# Editing an antibody Fv against a YkgJ family cysteine cluster protein

Target, the YkgJ family cysteine cluster protein of Chroococcus sp. FPU101: MMETWQCAKQCGACCHLDPQERPDLEDYLSHDELEQYLGMVGNDGWCVNFDQLTRQCQIYDSRPRFCCVKPDTFEQMYQISPSEFNEFAIDCCRQQITGVYGENSPEMKRYNQVIKTTR

Starting Fv: VH: EVQLLESGGGLVQPGGSLRLSCAASGFLFKSYDMSWVRQAPGKGLEWVSAIKPVGGKTYYADSVKGRFTISRDNSKNTLYLQMNSLRAEDTAVYYCAKKTILYLPIDFWGQGTLVTVSS VL: DIQMTQSPSSLSASVGDRVTITCRASQSMRSVFNWYQQKPGKAPKLLIYAIKKLESGVPSRFSGSGSGTDFTLTISSLQPEDFATYYCQQSDRSPMTFGQGTKVEIK

This is the structural model for those sequences.
């Protein structure tokens, strides 16, 4: 069964920005991006632009680069090729979902179903 | 399946040199922090060195700075540790260690290779 | 460097016992704090990361807690496969450091 990275609707894991659990942000973000990132972190560790009731990003169309899961963005940030993007992005999302919601969470089950529906 | 296989250990006299290798498979090696951790016989774990994927930045424990050099060859999925000016206190099992992308614990360890420094 | 001191260095316990291992850091730190299990002749295995998050496949009888300088690993009901040496580890500040280990033995 082939897995293809896709964003699961209403997941929200990538909007949990708590920098205390991410000690290496400056390795991947420019100084200006790091400042922008830290400015988006709410008091509870969630992005201030994330609506926790609907689980939707309120600024989706104007998201910073570091919020965009795309091959060229990941090539710039992580130095991976477009052909490597799918495996890497799936791994990142699973790790983030596990950290935020848990390995056996409904969110993990939904994510695993979404990526297995490739035709 | 993640696999880390260390090699290059052996018996060497004080002042000698050895090069350790760690063959990696089952993950996108070039995108992960890699480390060497050692354990002297009957003793605890001691971090030795680490190498970042982005920028290739390297880090060393004070006990090995100037004597050991960590490197990686991403085209061969191989991590290296060049050990020079070896001392008796460097006698240990040396583990290749992989960190996760997020949260950064060591999630997988190789089985280790024994280095013995003795006249 | 952050020194990590585990307590006790060893303990004897019976199957079914509740076991508590503590780890004290020489400086206050963030949440990049982990626990590893090592059985004789084997490589260490990650149990808990980020103070209290269980690694995949780790039984729920393991739990972690703590903040600042004081951290605890708890095994709620010890099983035969849990007799091992346990290490705390911090990655909050370079260099990464480990506790000296706590050996859990059969009573």
């Amino acid at each position: 069964m082939m897995e293809t990275w896709q964003c699961a609707k209403q997941c929200g894991a990538c909007c949990h920005l708590d920098p205390q659990e991410r000690p290496d942000l400056e390795d991947y973000l420019s100084h200006d991006e790091l400042e922008q990132y830290l400015g988006m972190v709410g008091n509870d560790g969630w992005c201030v632009n994330f609506d926790q009731l609907t689980r939707q990003c309120q600024i989706y169309d104007s998201r910073p680069r570091f919020c965009c899961v795309k091959p060229d963005t990941f090539e710039q940030m992580y130095q991976i090729s477009p052909s490597e993007f799918n495996e890497f992005a799936i791994d990142c999302c699973r790790q983030q979902i596990t950290g935020v919601y848990g390995e056996n969470s409904p969110e993990m089950k939904r994510y695993n179903q979404v990526i297995k529906t490739t035709r | 399946e993640v696999q880390l296989l260390e090699s290059g250990g052996g018996l060497v006299q004080p002042g000698g040199s050895l090069r350790l290798s760690c063959a990696a498979s089952g993950f996108l090696f070039k995108s992960y922090d890699m480390s060497w951790v050692r354990q002297a016989p009957g003793k605890g774990l001691e971090w030795v060195s680490a190498i970042k994927p982005v920028g290739g930045k390297t880090y060393y424990a004070d006990s090995v700075k100037g004597r050991f050099t960590i490197s990686r060859d991403n085209s061969k999925n191989t991590l290296y540790l060049q050990m020079n000016s070896l001392r008796a206190e460097d006698t240990a099992v040396y583990y290749c260690a992989k960190k996760t992308i997020l949260y950064l614990p060591i999630d997988f360890w190789g089985q280790g290779t024994l280095v013995t420094v003795s006249s | 460097d952050i020194q990590m001191t585990q307590s006790p260095s060893s303990l004897s316990a019976s199957v079914g016992d509740r076991v508590t291992i503590t780890c004290r850091a020489s400086q206050s730190m963030r949440s990049v704090f982990n626990w590893y299990q090592q059985k004789p002749g084997k490589a260490p295995k990650l149990l808990i990361y980020a103070i209290k998050k269980l690694e995949s496949g780790v039984p729920s009888r393991f739990s972690g807690s703590g903040s600042g300088t004081d951290f605890t690993l708890t095994i709620s009901s010890l099983q035969p496969e849990d007799f091992a040496t346990y290490y705390c580890q911090q990655s909050d500040r370079s260099p990464m450091t480990f506790g000296q280990g706590t050996k859990v033995e059969i009573k």

Binder residues carry the prefix HC (heavy chain) or LC (light chain), and residues without a prefix belong to the target. Numbering is sequential along each chain and follows no antibody scheme.

The site is mostly helical. One side, from Pro19 to Asp27, is rich in acids. In the starting design, HC Lys52 forms salt bridges there with Asp24 and Asp27, while CDR-L1 rests against Gln20 and Pro23. The other side runs from Met77 to Glu103. There, CDR-H1 covers Ile80, Glu84 and Phe88, and CDR-H3 lies along Phe88, Cys92, Gln95 and Gly99, with backbone hydrogen bonds to Gln95.

All structures and effects on binding here are computed from a model's assessment of the interface, and none is measured. Each variant is compared with the parent sequence, the best design up to that point.

## 1. LC S56G

With LC S56G in CDR-L2, predicted binding is unchanged. The serine hydrogen bonds to Glu103, in a target loop, whereas glycine has no hydroxyl and only grazes that residue. The bond appears to be worth little, as is common where water can replace a polar partner. The parent sequence keeps serine.

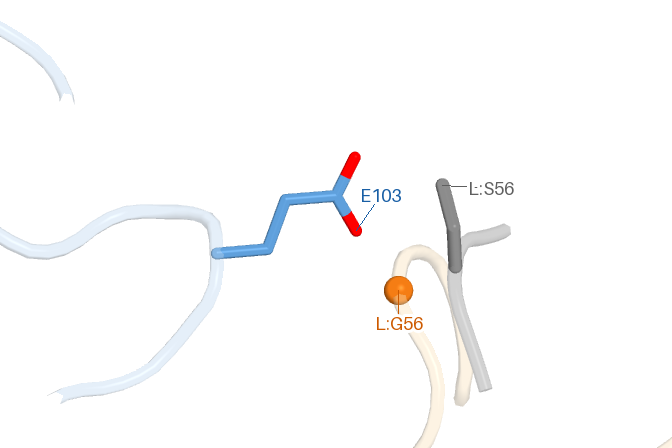
LC S56G beside Glu103, with the old side chain in gray, the new residue in orange and the target in blue. Throughout, dashed lines are the polar contacts of just the one model drawn; a bond that most other predictions lack is treated as absent in the text.

## 2. HC Y103N

HC Y103N, in CDR-H3, underperforms in silico and is dropped. The tyrosine lies against Glu21 and Gly99, spanning both sides of the site, while the shorter asparagine hardly reaches Glu21. HC Val54 also loses its contact with Tyr28. In this parent sequence, the likely cost is packing lost with no new interaction to replace it.

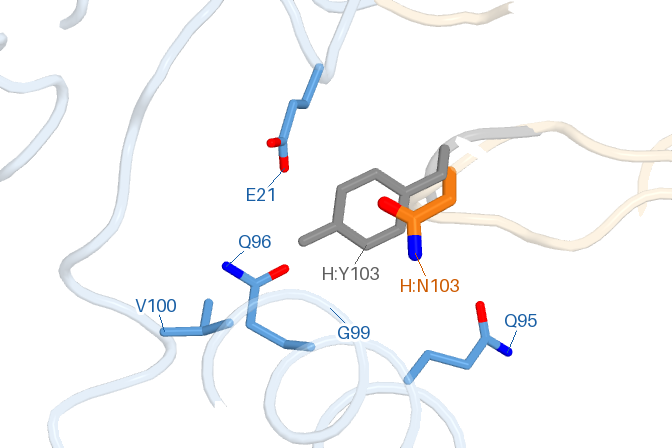
HC Y103N with target Glu21, Gln95, Gln96, Gly99 and Val100.

## 3. HC L104F

The neighboring edit, HC L104F, is predicted to destabilize the complex. Leucine sits against Pro23 and Asp24 in a target loop. Phenylalanine keeps both contacts and adds Arg22, but HC Val54 again parts from Tyr28. A bulky ring may fit this charged loop poorly enough to shift the binder, so an added contact need not be a gain. Leucine stays.

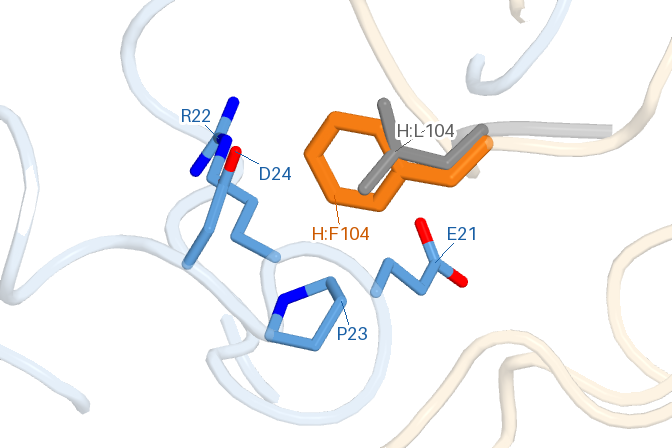
HC L104F beside target Glu21, Arg22, Pro23 and Asp24.

## 4. HC L102I

HC L102I, also in CDR-H3, outperforms the parent sequence in silico by a wide margin. Leucine contacts Gln95 and Gln96. Isoleucine instead meets Arg22, Cys92 and Gln95, and the backbone hydrogen bond to Gln95 survives. The two side chains are the same size, but isoleucine branches closer to the backbone, which plausibly fits it better between the target's helix and the Arg22 loop.

Other contacts move too, so the gain may not be wholly local. LC Ser31 reaches Glu21, the LC Gly57 backbone replaces LC Ser56 as the partner of Glu103, and HC Val54 leaves Tyr28. The edit is carried forward.

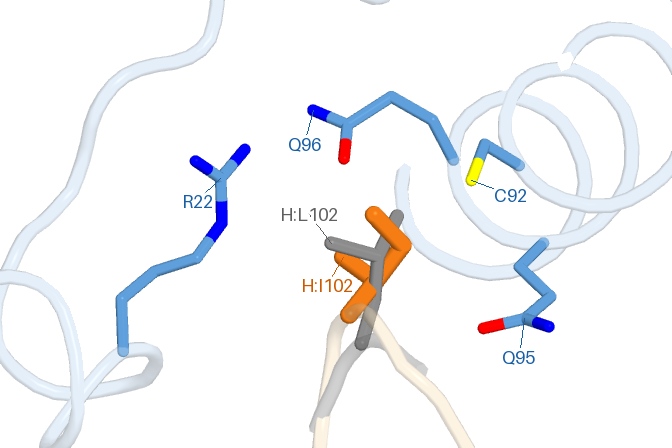
HC L102I among target Arg22, Cys92, Gln95 and Gln96.

## 5. HC P53F

Predicted binding is improved by HC P53F in CDR-H2. Proline has no lasting contact with the target, while phenylalanine settles against Tyr78 and Phe88. Burying a ring against these aromatic residues is a likely source of the gain, and removing proline may also let the loop adjust.

HC Val54 now touches Tyr78, the HC Gly55 backbone hydrogen bonds to Gln79, and HC Tyr32 gains a hydrogen bond to Gln95. LC Ser31 gives up Glu21. The edit joins HC L102I in the parent sequence.

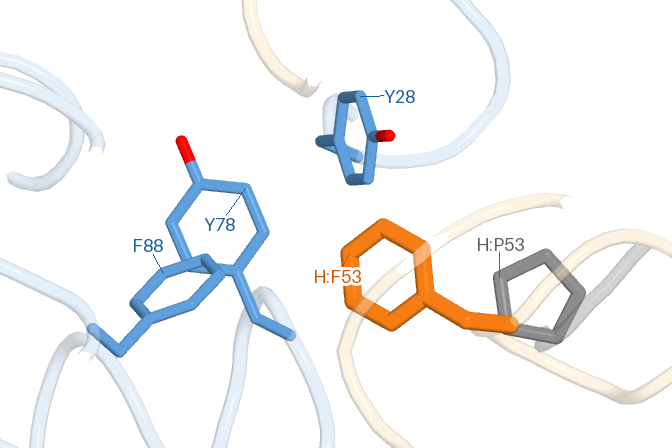
HC P53F with target Tyr28, Tyr78 and Phe88.

## 6. HC K30R

HC K30R, in CDR-H1, performs on a par with the parent sequence in silico. Lysine already lies against Glu84 and forms a salt bridge with it. Arginine does the same, adding contact with Ile80 and a hydrogen bond to the Gln79 backbone. Either positive side chain seems to serve, and the extra reach brings no evident benefit. Lysine is retained.

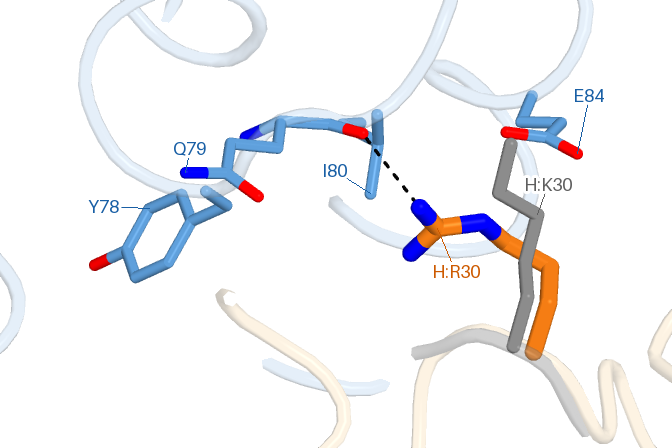
HC K30R near target Tyr78, Gln79, Ile80 and Glu84.

## 7. HC I101Y

With HC I101Y in CDR-H3, predicted binding is sharply reduced. Isoleucine fits against Phe88, Cys92 and Gln95, and its backbone hydrogen bonds to Gln95. Tyrosine touches the same residues and hydrogen bonds to Asp91, but the backbone bond disappears.

The disturbance spreads: HC Tyr32 loses Gln95, HC Phe53 loses Phe88, and HC Ile102 trades Arg22 for Gln96. This pattern suggests that the ring is too large for a closely fitted part of the interface. The edit is rejected.

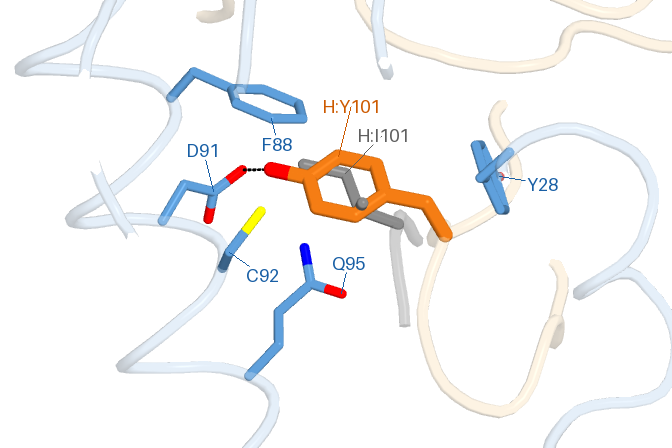
HC I101Y with target Tyr28, Phe88, Asp91, Cys92 and Gln95.

## 8. HC L28F, HC I101F, LC R30L and LC K53R

Together, HC L28F, HC I101F, LC R30L and LC K53R are predicted to destabilize the complex severely. In CDR-H1, HC Phe28 keeps the leucine's contacts with Glu84 and Glu87 and adds Phe88. HC Phe101 holds on to Cys92 and the backbone bond to Gln95, but its packing shifts from Phe88 and Gln95 to Tyr78.

In CDR-L1, LC Leu30 loses the arginine's contacts with Gln20 and Pro23. In CDR-L2, LC Arg53 still hydrogen bonds to the Gly99 backbone, but lacks the lysine's packing there and its salt bridge with Glu21.

Variant 7 makes the ring at HC 101 a suspect, although the light chain losses could matter as much. None of these edits is kept.

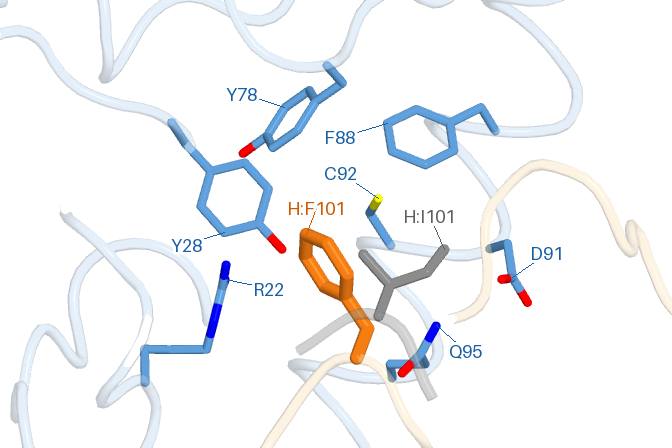
HC I101F with nearby target residues including Tyr78, Phe88, Cys92 and Gln95.

## 9. LC S31H

LC S31H, in CDR-L1, leaves predicted binding unchanged. Serine and histidine both rest against Gln20 and form a backbone-to-backbone hydrogen bond with it. Such a bond needs no particular side chain, which probably explains the tolerance. Serine remains.

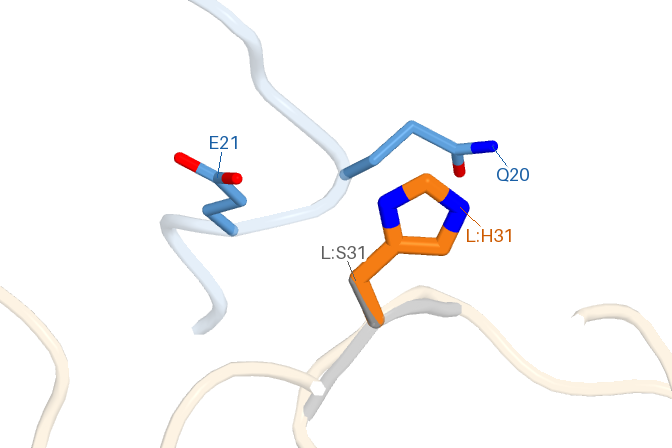
LC S31H beside target Gln20 and Glu21.

## 10. HC L28F

On its own, HC L28F is neutral in silico and is not adopted. Phenylalanine lies along Glu84 and Glu87 just as leucine does, while HC Ile102 exchanges Arg22 for Gln96. These acidic neighbors seem to offer a ring no advantage. The result also suggests that the drop in variant 8 comes from its other edits or from their combination.

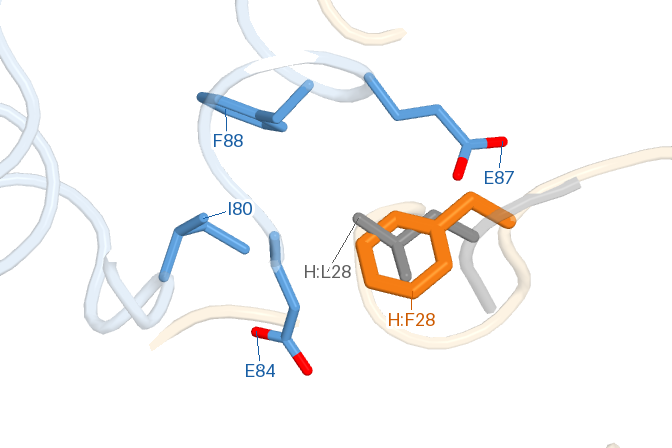
HC L28F with target Ile80, Glu84, Glu87 and Phe88.

## 11. HC K30R, HC S31G, HC L104G and LC F33L

The set of HC K30R, HC S31G, HC L104G and LC F33L is predicted to stabilize the complex. HC Arg30 keeps the Glu84 salt bridge and adds Ile80 and the Gln79 backbone, as in variant 6. Both glycines give up packing: HC Gly31 only skims Ile80 and Phe88, and HC Gly104 only skims Pro23 and Asp24. LC 33, in CDR-L1, has no persistent target contact as either residue.

Elsewhere, HC Lys99 gains a salt bridge with Asp24 and HC Ile102 adds Gln96. Against that, HC Asp33 comes near the like-charged Asp27, and HC Ile101 stops packing against Gln95.

Removing bulk at HC 104 may let the acidic loop approach HC Lys99, which would agree with the poor showing of phenylalanine in variant 3. No single edit can be credited, however, and HC K30R alone is neutral. All four enter the parent sequence.

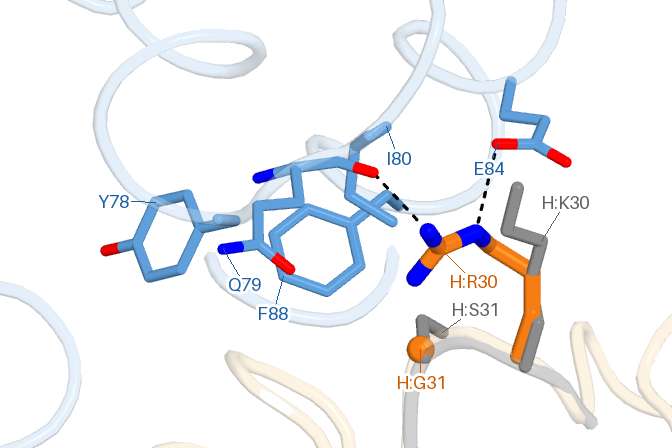
HC K30R and HC S31G with target Tyr78, Gln79, Ile80, Glu84 and Phe88.

## 12. HC G55F

Predicted binding stays about level with HC G55F in CDR-H2. Glycine hydrogen bonds to Gln79 through its backbone. Phenylalanine replaces that bond with side-chain packing on the same residue, and HC Val54 loses its own contact with Gln79. The exchange looks roughly even, and glycine stays.

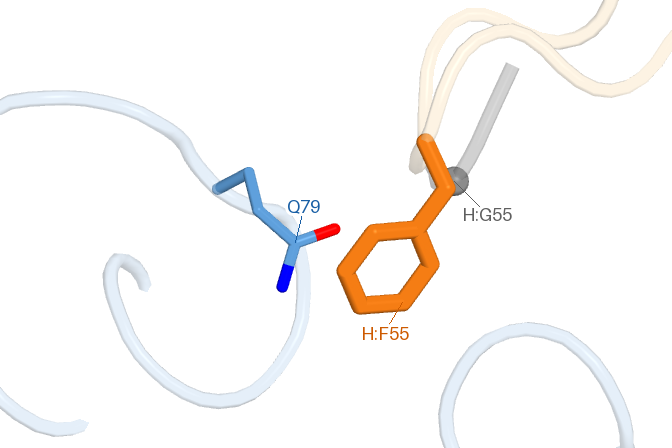
HC G55F beside target Gln79.

## 13. HC F27Y

HC F27Y, in CDR-H1, is predicted neither to stabilize nor to destabilize the complex. Both rings only brush Glu87, and the added hydroxyl finds no partner on the target. The parent sequence keeps phenylalanine.

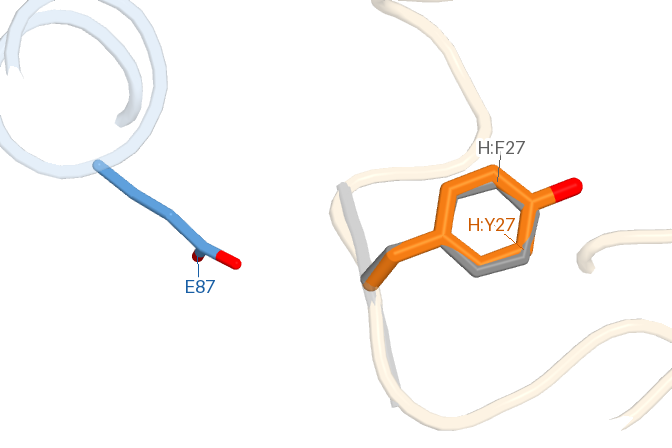
HC F27Y near target Glu87.

## 14. LC S31K

LC S31K roughly matches the parent sequence in silico and is not carried forward. Lysine preserves the serine's packing and backbone bond with Gln20, and adds contact with Glu21 and a salt bridge with Asp18. The cost of ordering and desolvating a flexible charged side chain may cancel these gains. As with histidine, the backbone interaction is the constant feature.

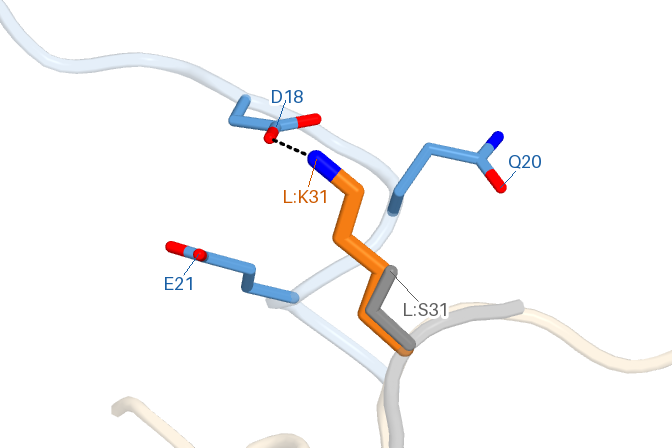
LC S31K with target Asp18, Gln20 and Glu21.

## 15. HC Y103N

Made again in the current parent sequence, HC Y103N leaves predicted binding unchanged. The tyrosine's packing against Glu21 and Gly99 is lost as before, but this time asparagine hydrogen bonds to the Glu21 backbone. HC Ile101 regains packing with Gln95 and LC Arg30 with Pro23, while HC Ile102 loses Arg22.

The new interactions may make up for the missing ring, which would explain the difference from variant 2. An edit's effect can depend on the sequence around it. Tyrosine is retained.

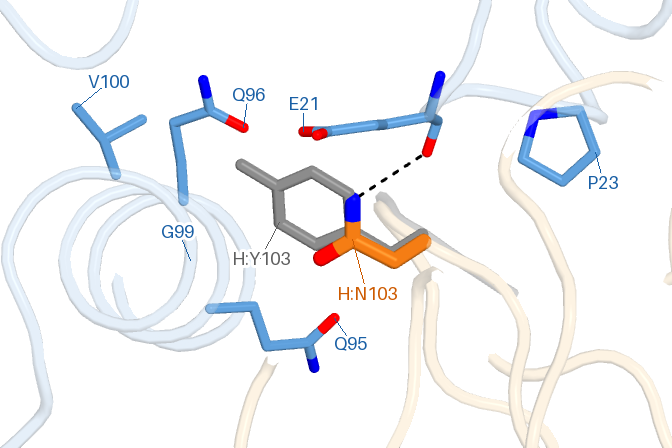
HC Y103N with target residues including Glu21, Pro23, Gln95 and Gly99.

## 16. HC R30H, HC G31R, LC V32F and LC S91L

The variant combining HC R30H, HC G31R, LC V32F and LC S91L underperforms heavily in silico. In the parent sequence, HC Arg30 engages Gln79, Ile80 and Glu84, and HC Gly31 lies near Ile80 and Phe88. LC Val32 sits against Glu21 and Pro23, and LC Ser91, in CDR-L3, just reaches Pro23.

The variant cannot be placed reliably on the target, so there are no new contacts to explain the result. Losing a salt bridge while enlarging three residues close to the target is a possible cause. The edits are discarded.

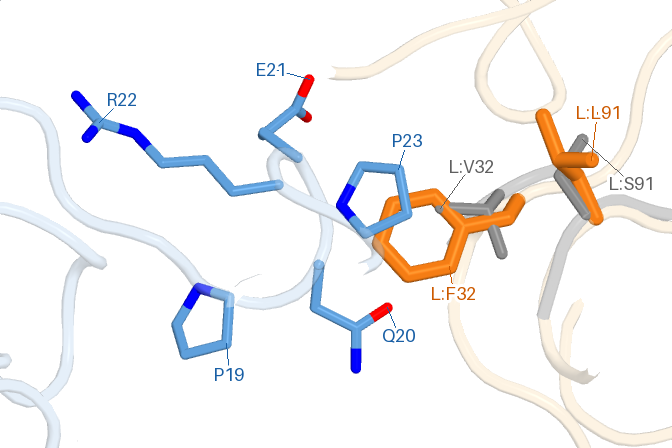
LC V32F and LC S91L with the target stretch from Pro19 to Pro23.

## The final design

The best design is variant 11: VH: EVQLLESGGGLVQPGGSLRLSCAASGFLFRGYDMSWVRQAPGKGLEWVSAIKFVGGKTYYADSVKGRFTISRDNSKNTLYLQMNSLRAEDTAVYYCAKKTIIYGPIDFWGQGTLVTVSS VL: DIQMTQSPSSLSASVGDRVTITCRASQSMRSVLNWYQQKPGKAPKLLIYAIKKLESGVPSRFSGSGSGTDFTLTISSLQPEDFATYYCQQSDRSPMTFGQGTKVEIK

It carries HC K30R, HC S31G, HC P53F, HC L102I, HC L104G and LC F33L. Its predicted binding is greatly improved over the start, and its interface is modelled with confidence.

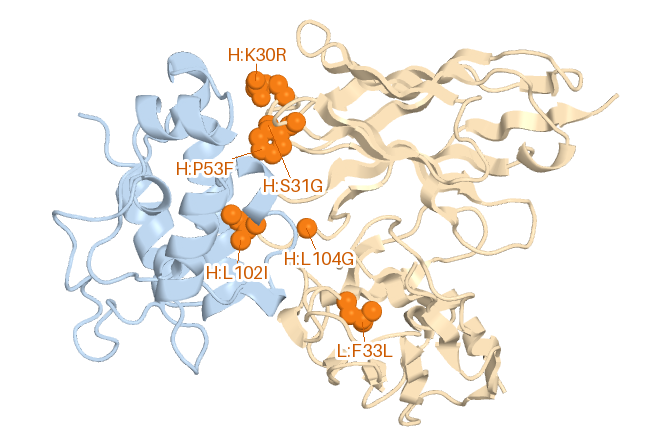
The whole final complex, with the target in pale blue, the binder in pale orange and the side chains that differ from the start as orange spheres.

## What this target wants from a binder

At the center of the site, the predictions favor compact, branched hydrophobic side chains. Isoleucines at HC 101 and HC 102 together cover Phe88, Cys92 and Arg22, and both hydrogen bond to Gln95 through the backbone. Beside them, phenylalanine is favored at HC 53, where it reaches Tyr78 and Phe88. HC Tyr32 adds hydrogen bonds to Asp91 and Gln95.

Around this core, the modelled interface pairs positive side chains with the target's acids. Lysine or arginine at HC 30 meets Glu84, HC Lys52 meets Asp24 and Asp27, HC Lys99 meets Asp24, and LC Lys53 meets Glu21. Glycines at HC 31 and HC 104 are favored as part of a group of edits. Tyrosine is the safer choice at HC 103, since asparagine matches it in only one of two backgrounds.

The predictions disfavor aromatic rings at HC 101 and HC 104, as well as the combination that replaces HC Arg30 while adding bulk at HC 31, LC 32 and LC 91. The single edits tried at HC 27, HC 28, HC 55, LC 31 and LC 56 make little predicted difference, even when one adds a salt bridge.